Client: The site on this Lar family restriction alleviation protein from Streptomycetaceae mixes greasy side chains with charges of both signs. How can a nanobody cover the greasy parts without leaving polar groups stranded from water?

Target: MQALKASWGDWMAAFQQRYDRLPRTAPDVRCPNCGARELNLTFCGLPADRVGYASFWCDGCLTGIHLSRCAVPDDVPMDSVHTPVEERTAHTPNYVLVWPTDEDE

Starting nanobody: QVQLVESGGGLVQAGGSLRLSCGASGTTSGIILMGWYRQASGKQRELVASITILGTINYADSVKGRFTISRDNAKNTVYLQMNSLKPEDTAVYYCKAVTARGEELNEYWGQGTQVTVSS

Predicted complex (target, then binder):
Amino acid sequence: MQALKASWGDWMAAFQQRYDRLPRTAPDVRCPNCGARELNLTFCGLPADRVGYASFWCDGCLTGIHLSRCAVPDDVPMDSVHTPVEERTAHTPNYVLVWPTDEDE
Amino acid sequence: QVQLVESGGGLVQAGGSLRLSCGASGTTSGIILMGWYRQASGKQRELVASITILGTINYADSVKGRFTISRDNAKNTVYLQMNSLKPEDTAVYYCKAVTARGEELNEYWGQGTQVTVSS
């Protein structure tokens, strides 16, 4: 069992590396917590407006972050918040959320 | 709740210019996008231009190069500069704002301002 090693800042750095390469994946970006190449990034929101929230997590340690105010690039798949959950394409697991601390802010 | 107030519409000759303004008030801290949509008589409402809190701008192809969206973050205000207007641009123009809190997204619309382009 791995302890939480990564801060919010570490997760935001990994997120930014993945985000900057969208719509391509970035398989060289490793989980900041456990080091696995198991990072996943999904978006849900308003597809016509290309805004929503992001779920970003590692399948190796089931730890990650949630970003509620994201712009989504044009060629990136996303689900609509109006689509019933069972019909959505993204299958986000339950994962432990990392939160900002006072140092991260 | 967000309230949106548009101004700047009117009648203009083809080839002319107009500048639309939209100010947001109320609980504006969660706004992630503001933009302009339009609806011509008998048609569906369509995107014209939008701008996100990160500065990402999207234009409809039909207005690209002629319209410019900008924002004043201090005032929660967006502008649409409309140049080289065509009769096809005639529509009611609506301001839109999108707020986000967690997984909750809400859309807010203004009352609309008429733009009429005469030939």

Consultant: We can follow that through mutations to the nanobody, each round compared with the parent, the best design so far. All structures and effects here are computed, not measured. Numbering runs sequentially along each chain, without an antibody scheme.

Client: The first round is Leu54Phe in CDR2, where the leucine only grazes target Ala71. What happens?

Consultant: Binding is predicted to strengthen greatly, and this becomes the parent. Phe54 lies against target Arg69, Cys70 and Ala71, probably because its broad ring spans surface that leucine cannot. Elsewhere, binder Glu107 gains a hydrogen bond to target His82, while binder Thr52 leaves Ala71.

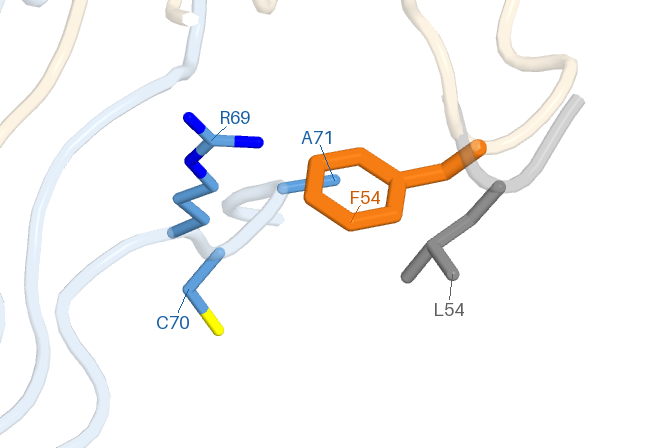
Leu54Phe beside target Arg69, Cys70 and Ala71, with the old side chain gray, the new one orange and target residues blue. Only one of the repeated predictions is pictured each time, with dashes for its possible hydrogen bonds; only those that persist from model to model count as bonds in the text.

Client: What about Ile32Leu + Ile53Trp + Val98Leu, one in each CDR? Ile32 rests on target Val51 and Arg69, Ile53 brushes Arg69, and Val98 meets target Leu46.

Consultant: Together they are predicted to weaken binding sharply. No reliable pose emerges, so contacts cannot explain it. Altered branching or added bulk may spoil the fit, but no single mutation can be blamed.

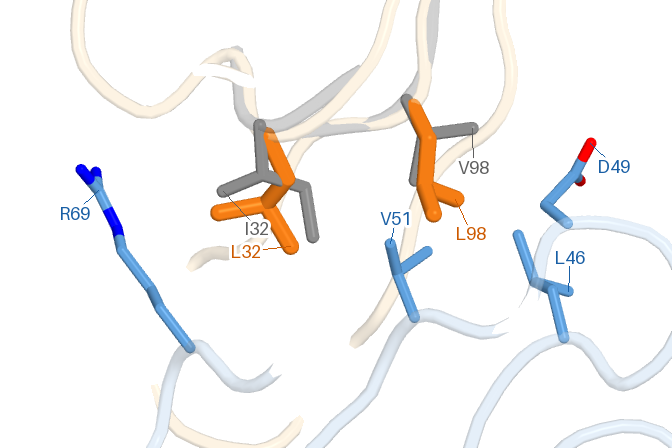
Ile32Leu + Val98Leu overlaid on the parent's pose, with target Leu46, Asp49, Val51 and Arg69.

Client: And Glu107Asp in CDR3? The glutamate touches target Leu46 and hydrogen-bonds to His82, but sits near the like charge of Asp49.

Consultant: Predicted binding is much weaker, and the variant cannot be placed with confidence. Since the charge is unchanged, reach probably matters: aspartate is one carbon shorter and may fall short of the histidine.

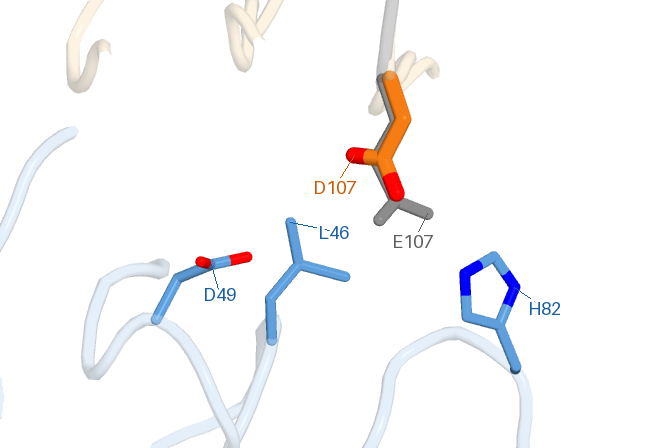
Glu107Asp superimposed on the parent's pose, near target Leu46, Asp49 and His82.

Client: Leu105Arg changes a CDR3 residue nestled against target Leu46, Val51, Gly52 and Tyr53. How does it fare?

Consultant: It is predicted to weaken binding severely. The pose is uncertain, but burying a charge in this largely nonpolar patch would likely cost hydration with little in return.

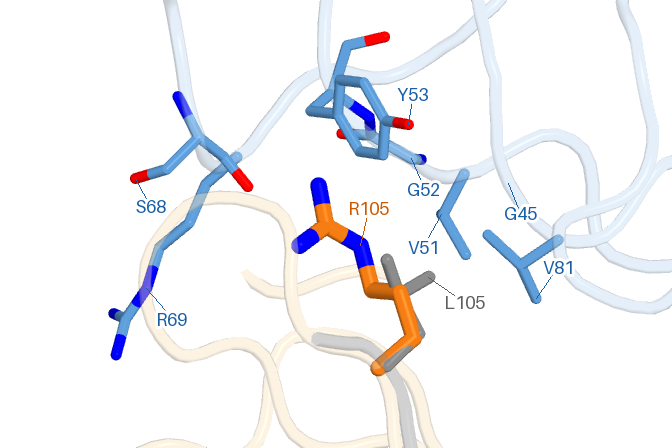
Leu105Arg laid onto the parent's pose, with target residues including Val51, Gly52 and Tyr53.

Client: What of Asn58Arg in CDR2? The asparagine makes only glancing contact with target Asp49 and Arg50.

Consultant: This is predicted to strengthen binding and is carried forward. Arg58 hydrogen-bonds to the backbone of target Ala48, lies against Arg50 and forms a salt bridge with Asp74. Its length seems to bring these polar partners within reach.

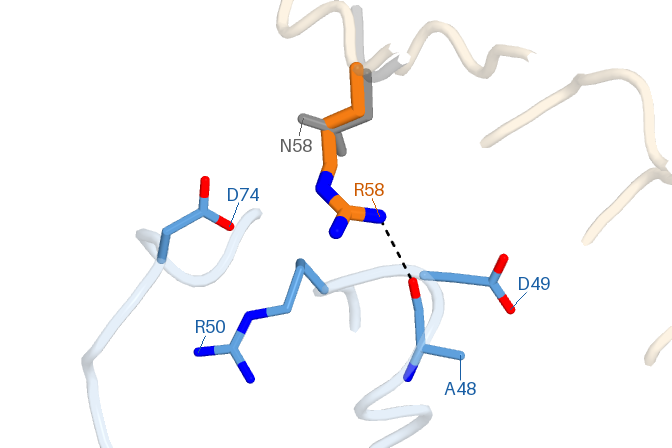
Asn58Arg among target Ala48, Asp49, Arg50 and Asp74.

Client: Next is Phe54Glu + Val98Thr + Gly102Ala. Phe54 covers target Arg69, Cys70 and Ala71, Val98 touches target Leu46, and Gly102 in CDR3 skims target Tyr53, His66 and Ser68.

Consultant: Binding is expected to weaken greatly, with no dependable pose to inspect. Two hydrophobic side chains turn polar and a glycine gains a methyl group, any of which could be responsible.

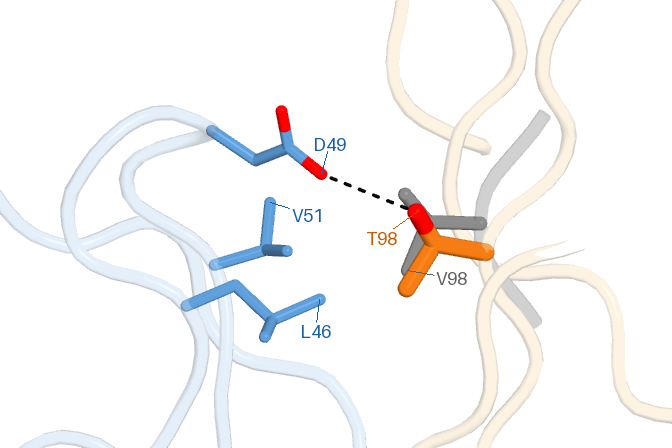
Val98Thr near target Leu46, Asp49 and Val51.

Client: How about Leu33Lys in CDR1? The leucine sits against target Asp49 and Val51.

Consultant: The prediction is far weaker binding. Lys33 does form a salt bridge with target Asp49 and a hydrogen bond to its backbone, but it gives up Val51, and binder Leu105 loses target Tyr53. Apparently the new pairing cannot repay the lost nonpolar contact, perhaps because binder Lys96 already partners that aspartate.

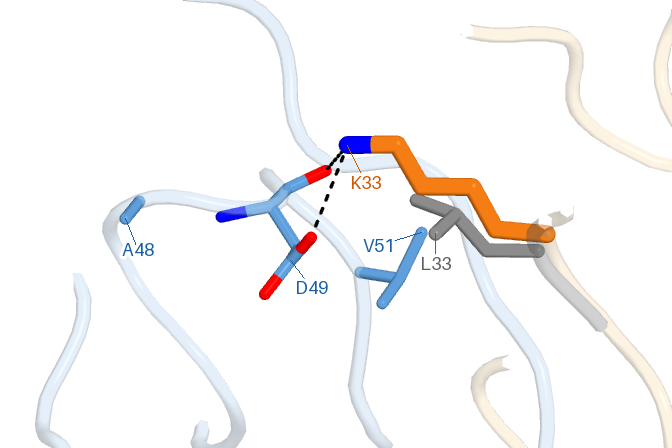
Leu33Lys beside target Ala48, Asp49 and Val51.

Client: And Thr56Lys, where the CDR2 threonine just reaches target Ala71?

Consultant: Predicted binding is about the same, so the parent stays. The lysine finds no lasting partner and presumably faces water.

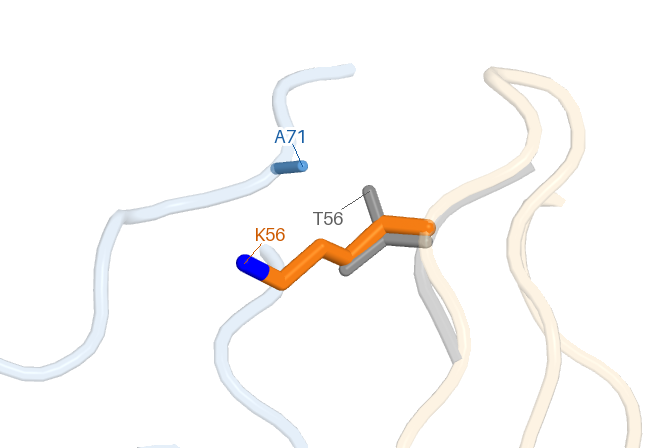
Thr56Lys near target Ala71.

Client: Then Ala100Gly + Arg101Asn + Leu105Ile, all in CDR3. Ala100 brushes target Ser68 and Arg69, Arg101 has no stable contact, and Leu105 covers target Leu46, Val51, Gly52 and Tyr53.

Consultant: The set is predicted to strengthen binding and gives the new parent. Asn101 and the backbone of Gly100 hydrogen-bond to target Arg69. Ile105 trades target Val51 for Val81, while binder Val98 picks up Val51. The backbone of binder Gly102 also gains hydrogen bonds to target His66 and Ser68. The loop seems to settle closer, though the credit cannot be divided among the mutations.

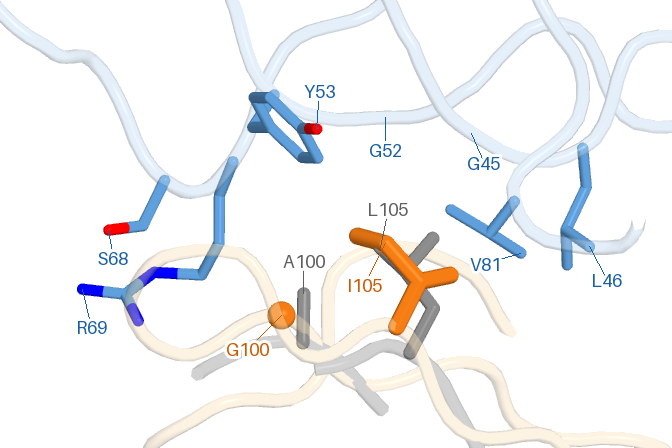
Leu105Ile + Ala100Gly with target residues including Leu46, Tyr53, Arg69 and Val81.

Client: What does Phe54Gly + Arg58Asn + Ile105Leu do? Phe54 lies on target Arg69, Cys70 and Ala71, Arg58 engages target Ala48 and Arg50, and Ile105 meets target Leu46, Gly52, Tyr53 and Val81.

Consultant: Modelled binding weakens a great deal. Gly54 and Asn58 hold no steady contacts, and Leu105 gains target Gly45 but loses Leu46 and Val81. Among other shifts, hydrogen bonds to target Ser68 and His82 disappear. Several supports go at once, so the loss is plausibly shared.

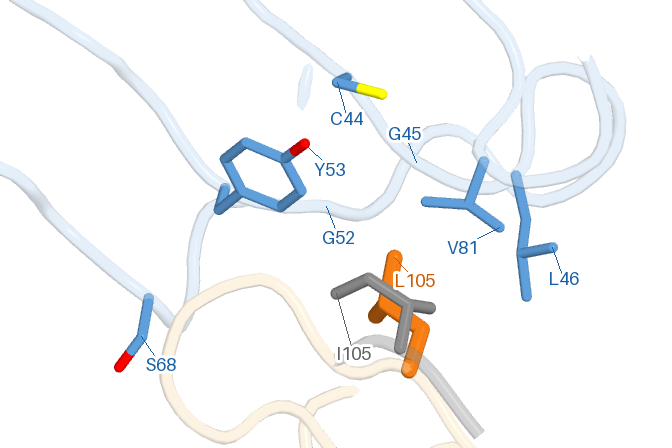
Ile105Leu with target residues including Gly45, Leu46, Tyr53 and Val81.

Client: Ser29Gln alters a CDR1 serine in faint contact with target Arg69. What is the effect?

Consultant: Essentially no change in binding is predicted, and the mutation is not kept. The longer side chain makes no consistent contact, suggesting a position at the rim.

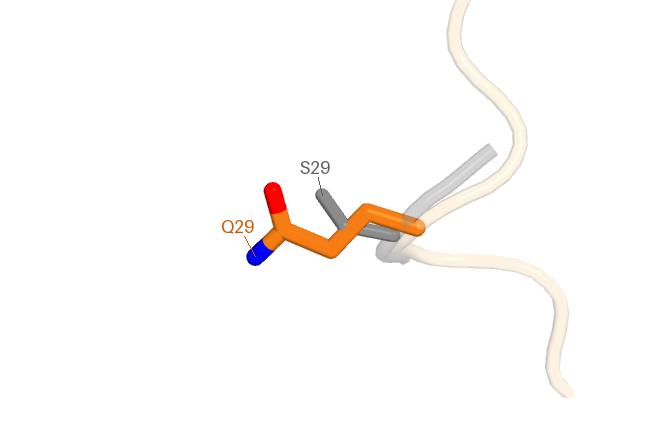
Ser29Gln, with no target residue near enough to draw.

Client: And Ile105Lys, replacing the isoleucine on target Leu46, Gly52, Tyr53 and Val81?

Consultant: A large drop in binding is predicted, without a trustworthy pose. As with arginine, the patch probably cannot compensate a charge for losing its water.

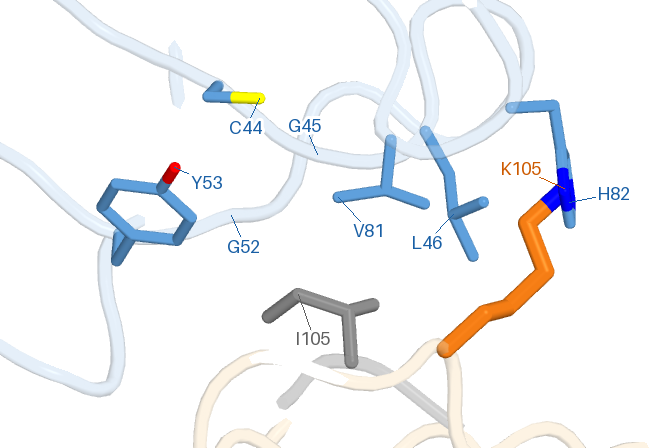
Ile105Lys overlaid on the parent's pose, with target residues including Leu46, Gly52, Tyr53 and Val81.

Client: What about Ser29His, at the serine that grazes target Arg69?

Consultant: Computed binding hardly moves, and serine stays. Histidine finds no regular partner either, which fits a side chain left in solvent.

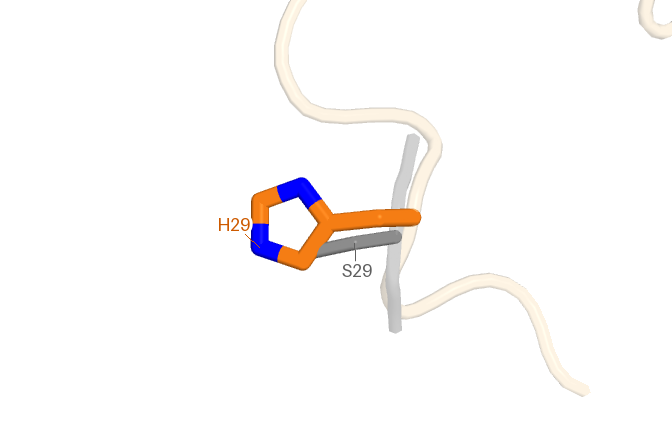
Ser29His, with no target residue within drawing distance.

Client: Now Glu107Tyr. The glutamate still touches target Leu46, bonds to His82 and neighbours Asp49.

Consultant: This is predicted to weaken binding markedly, and the pose is unresolved. Removing the like charge is evidently not enough. With aspartate also disfavored, the position seems to need glutamate's combination of reach and a carboxylate.

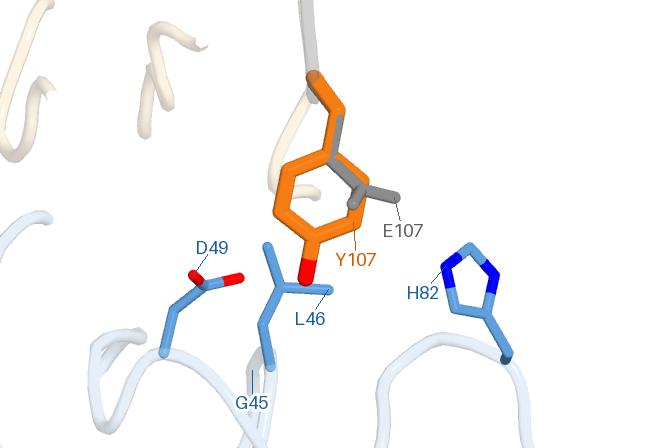
Glu107Tyr laid onto the parent's pose, near target Gly45, Leu46, Asp49 and His82.

Client: How does Gly30Asn + Ile32Tyr + Asn101Arg fare? In CDR1, Gly30 skims target Arg69 and Ile32 rests on target Val51 and Arg69, while Asn101 hydrogen-bonds to that same arginine.

Consultant: Binding comes out much weaker in the prediction. Asn30 and Tyr32 keep the old contacts, but Arg101 loses the hydrogen bond and merely brushes target Ser68 and Arg69. Binder Phe54 slips off target Cys70 and Ala71, and binder Val98 off Val51. Crowding or charge repulsion around target Arg69 could explain it.

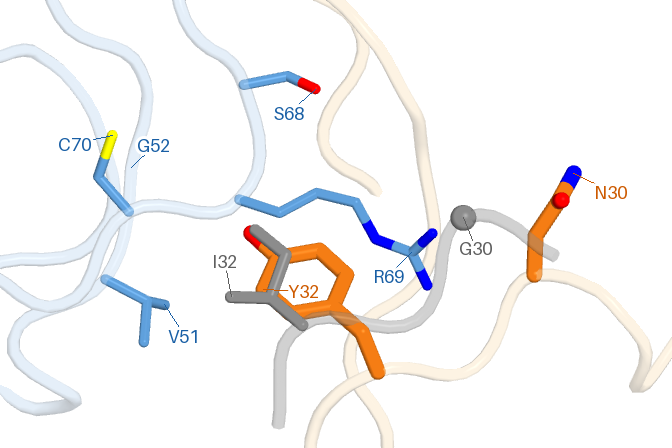
Ile32Tyr + Gly30Asn with target residues including Val51, Arg69 and Cys70.

Client: And Ile32Asn alone, at the isoleucine touching target Val51 and Arg69?

Consultant: Predicted binding falls steeply. There is no firm pose to read, but a polar amide is likely a poor substitute against valine and the hydrocarbon stem of arginine.

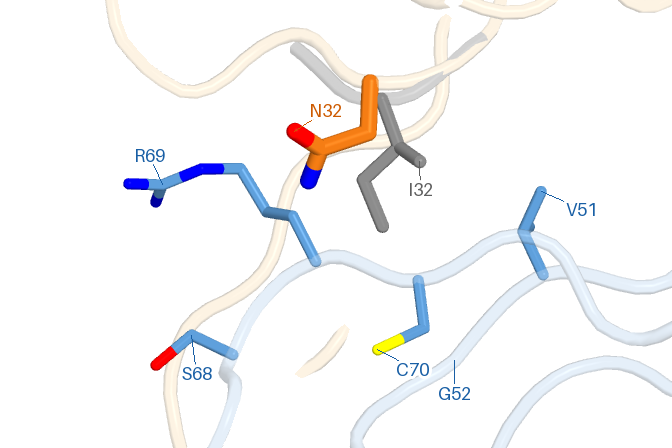
Ile32Asn superimposed on the parent's pose, with target residues including Val51 and Arg69.

Client: What about Ile105Met? The isoleucine contacts target Leu46, Gly52, Tyr53 and Val81.

Consultant: It is predicted to weaken binding, though less than lysine does. Met105 adds target Gly45 and Val51 but loses Tyr53. Binder Val98 leaves Val51, and binder Gly102 loses its hydrogen bond to target Ser68. The longer, flexible chain may unsettle the loop, so shape appears to count alongside greasiness.

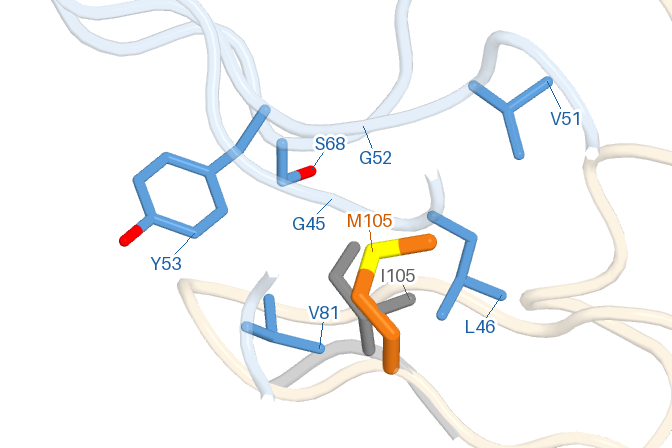
Ile105Met with target residues including Leu46, Val51, Tyr53 and Val81.

Client: Which design is best overall?

Consultant: The one carrying Leu54Phe + Asn58Arg + Ala100Gly + Arg101Asn + Leu105Ile. It is predicted to bind far more strongly than the start, with a confidently modelled interface.

Final nanobody: QVQLVESGGGLVQAGGSLRLSCGASGTTSGIILMGWYRQASGKQRELVASITIFGTIRYADSVKGRFTISRDNAKNTVYLQMNSLKPEDTAVYYCKAVTGNGEEINEYWGQGTQVTVSS

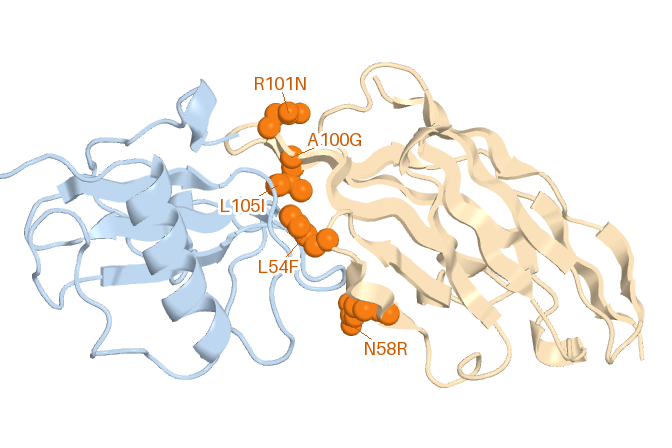
The whole final complex, with the target pale blue, the binder pale orange and side chains that differ from the start as orange spheres.

Client: So what does this target want from a binder?

Consultant: The predictions favor a closely fitted hydrophobic centre. Binder Ile32, Leu33 and Val98 gather on target Val51, Ile105 fits against target Leu46, Gly52, Tyr53 and Val81, and an aromatic ring at binder position 54 covers target Arg69 through Ala71.

Around that centre, they favor polar groups with suitable reach: binder Arg58 for the backbone of target Ala48, and binder Glu107 for target His82. The binder's Gly100, Asn101 and Gly102 supply hydrogen bonds to target His66, Ser68 and Arg69, although their separate contributions are unknown. Framework Tyr37 and CDR3 Lys96 pair with target Asp49, but no round tests them.

The predictions argue against positive charge at binder positions 33 and 105, methionine at 105, a small polar residue at 32, and a shorter or aromatic replacement at 107. The mutations at 29 and 56 offer no evident gain. Even a new salt bridge can be a poor trade when it displaces a nonpolar contact.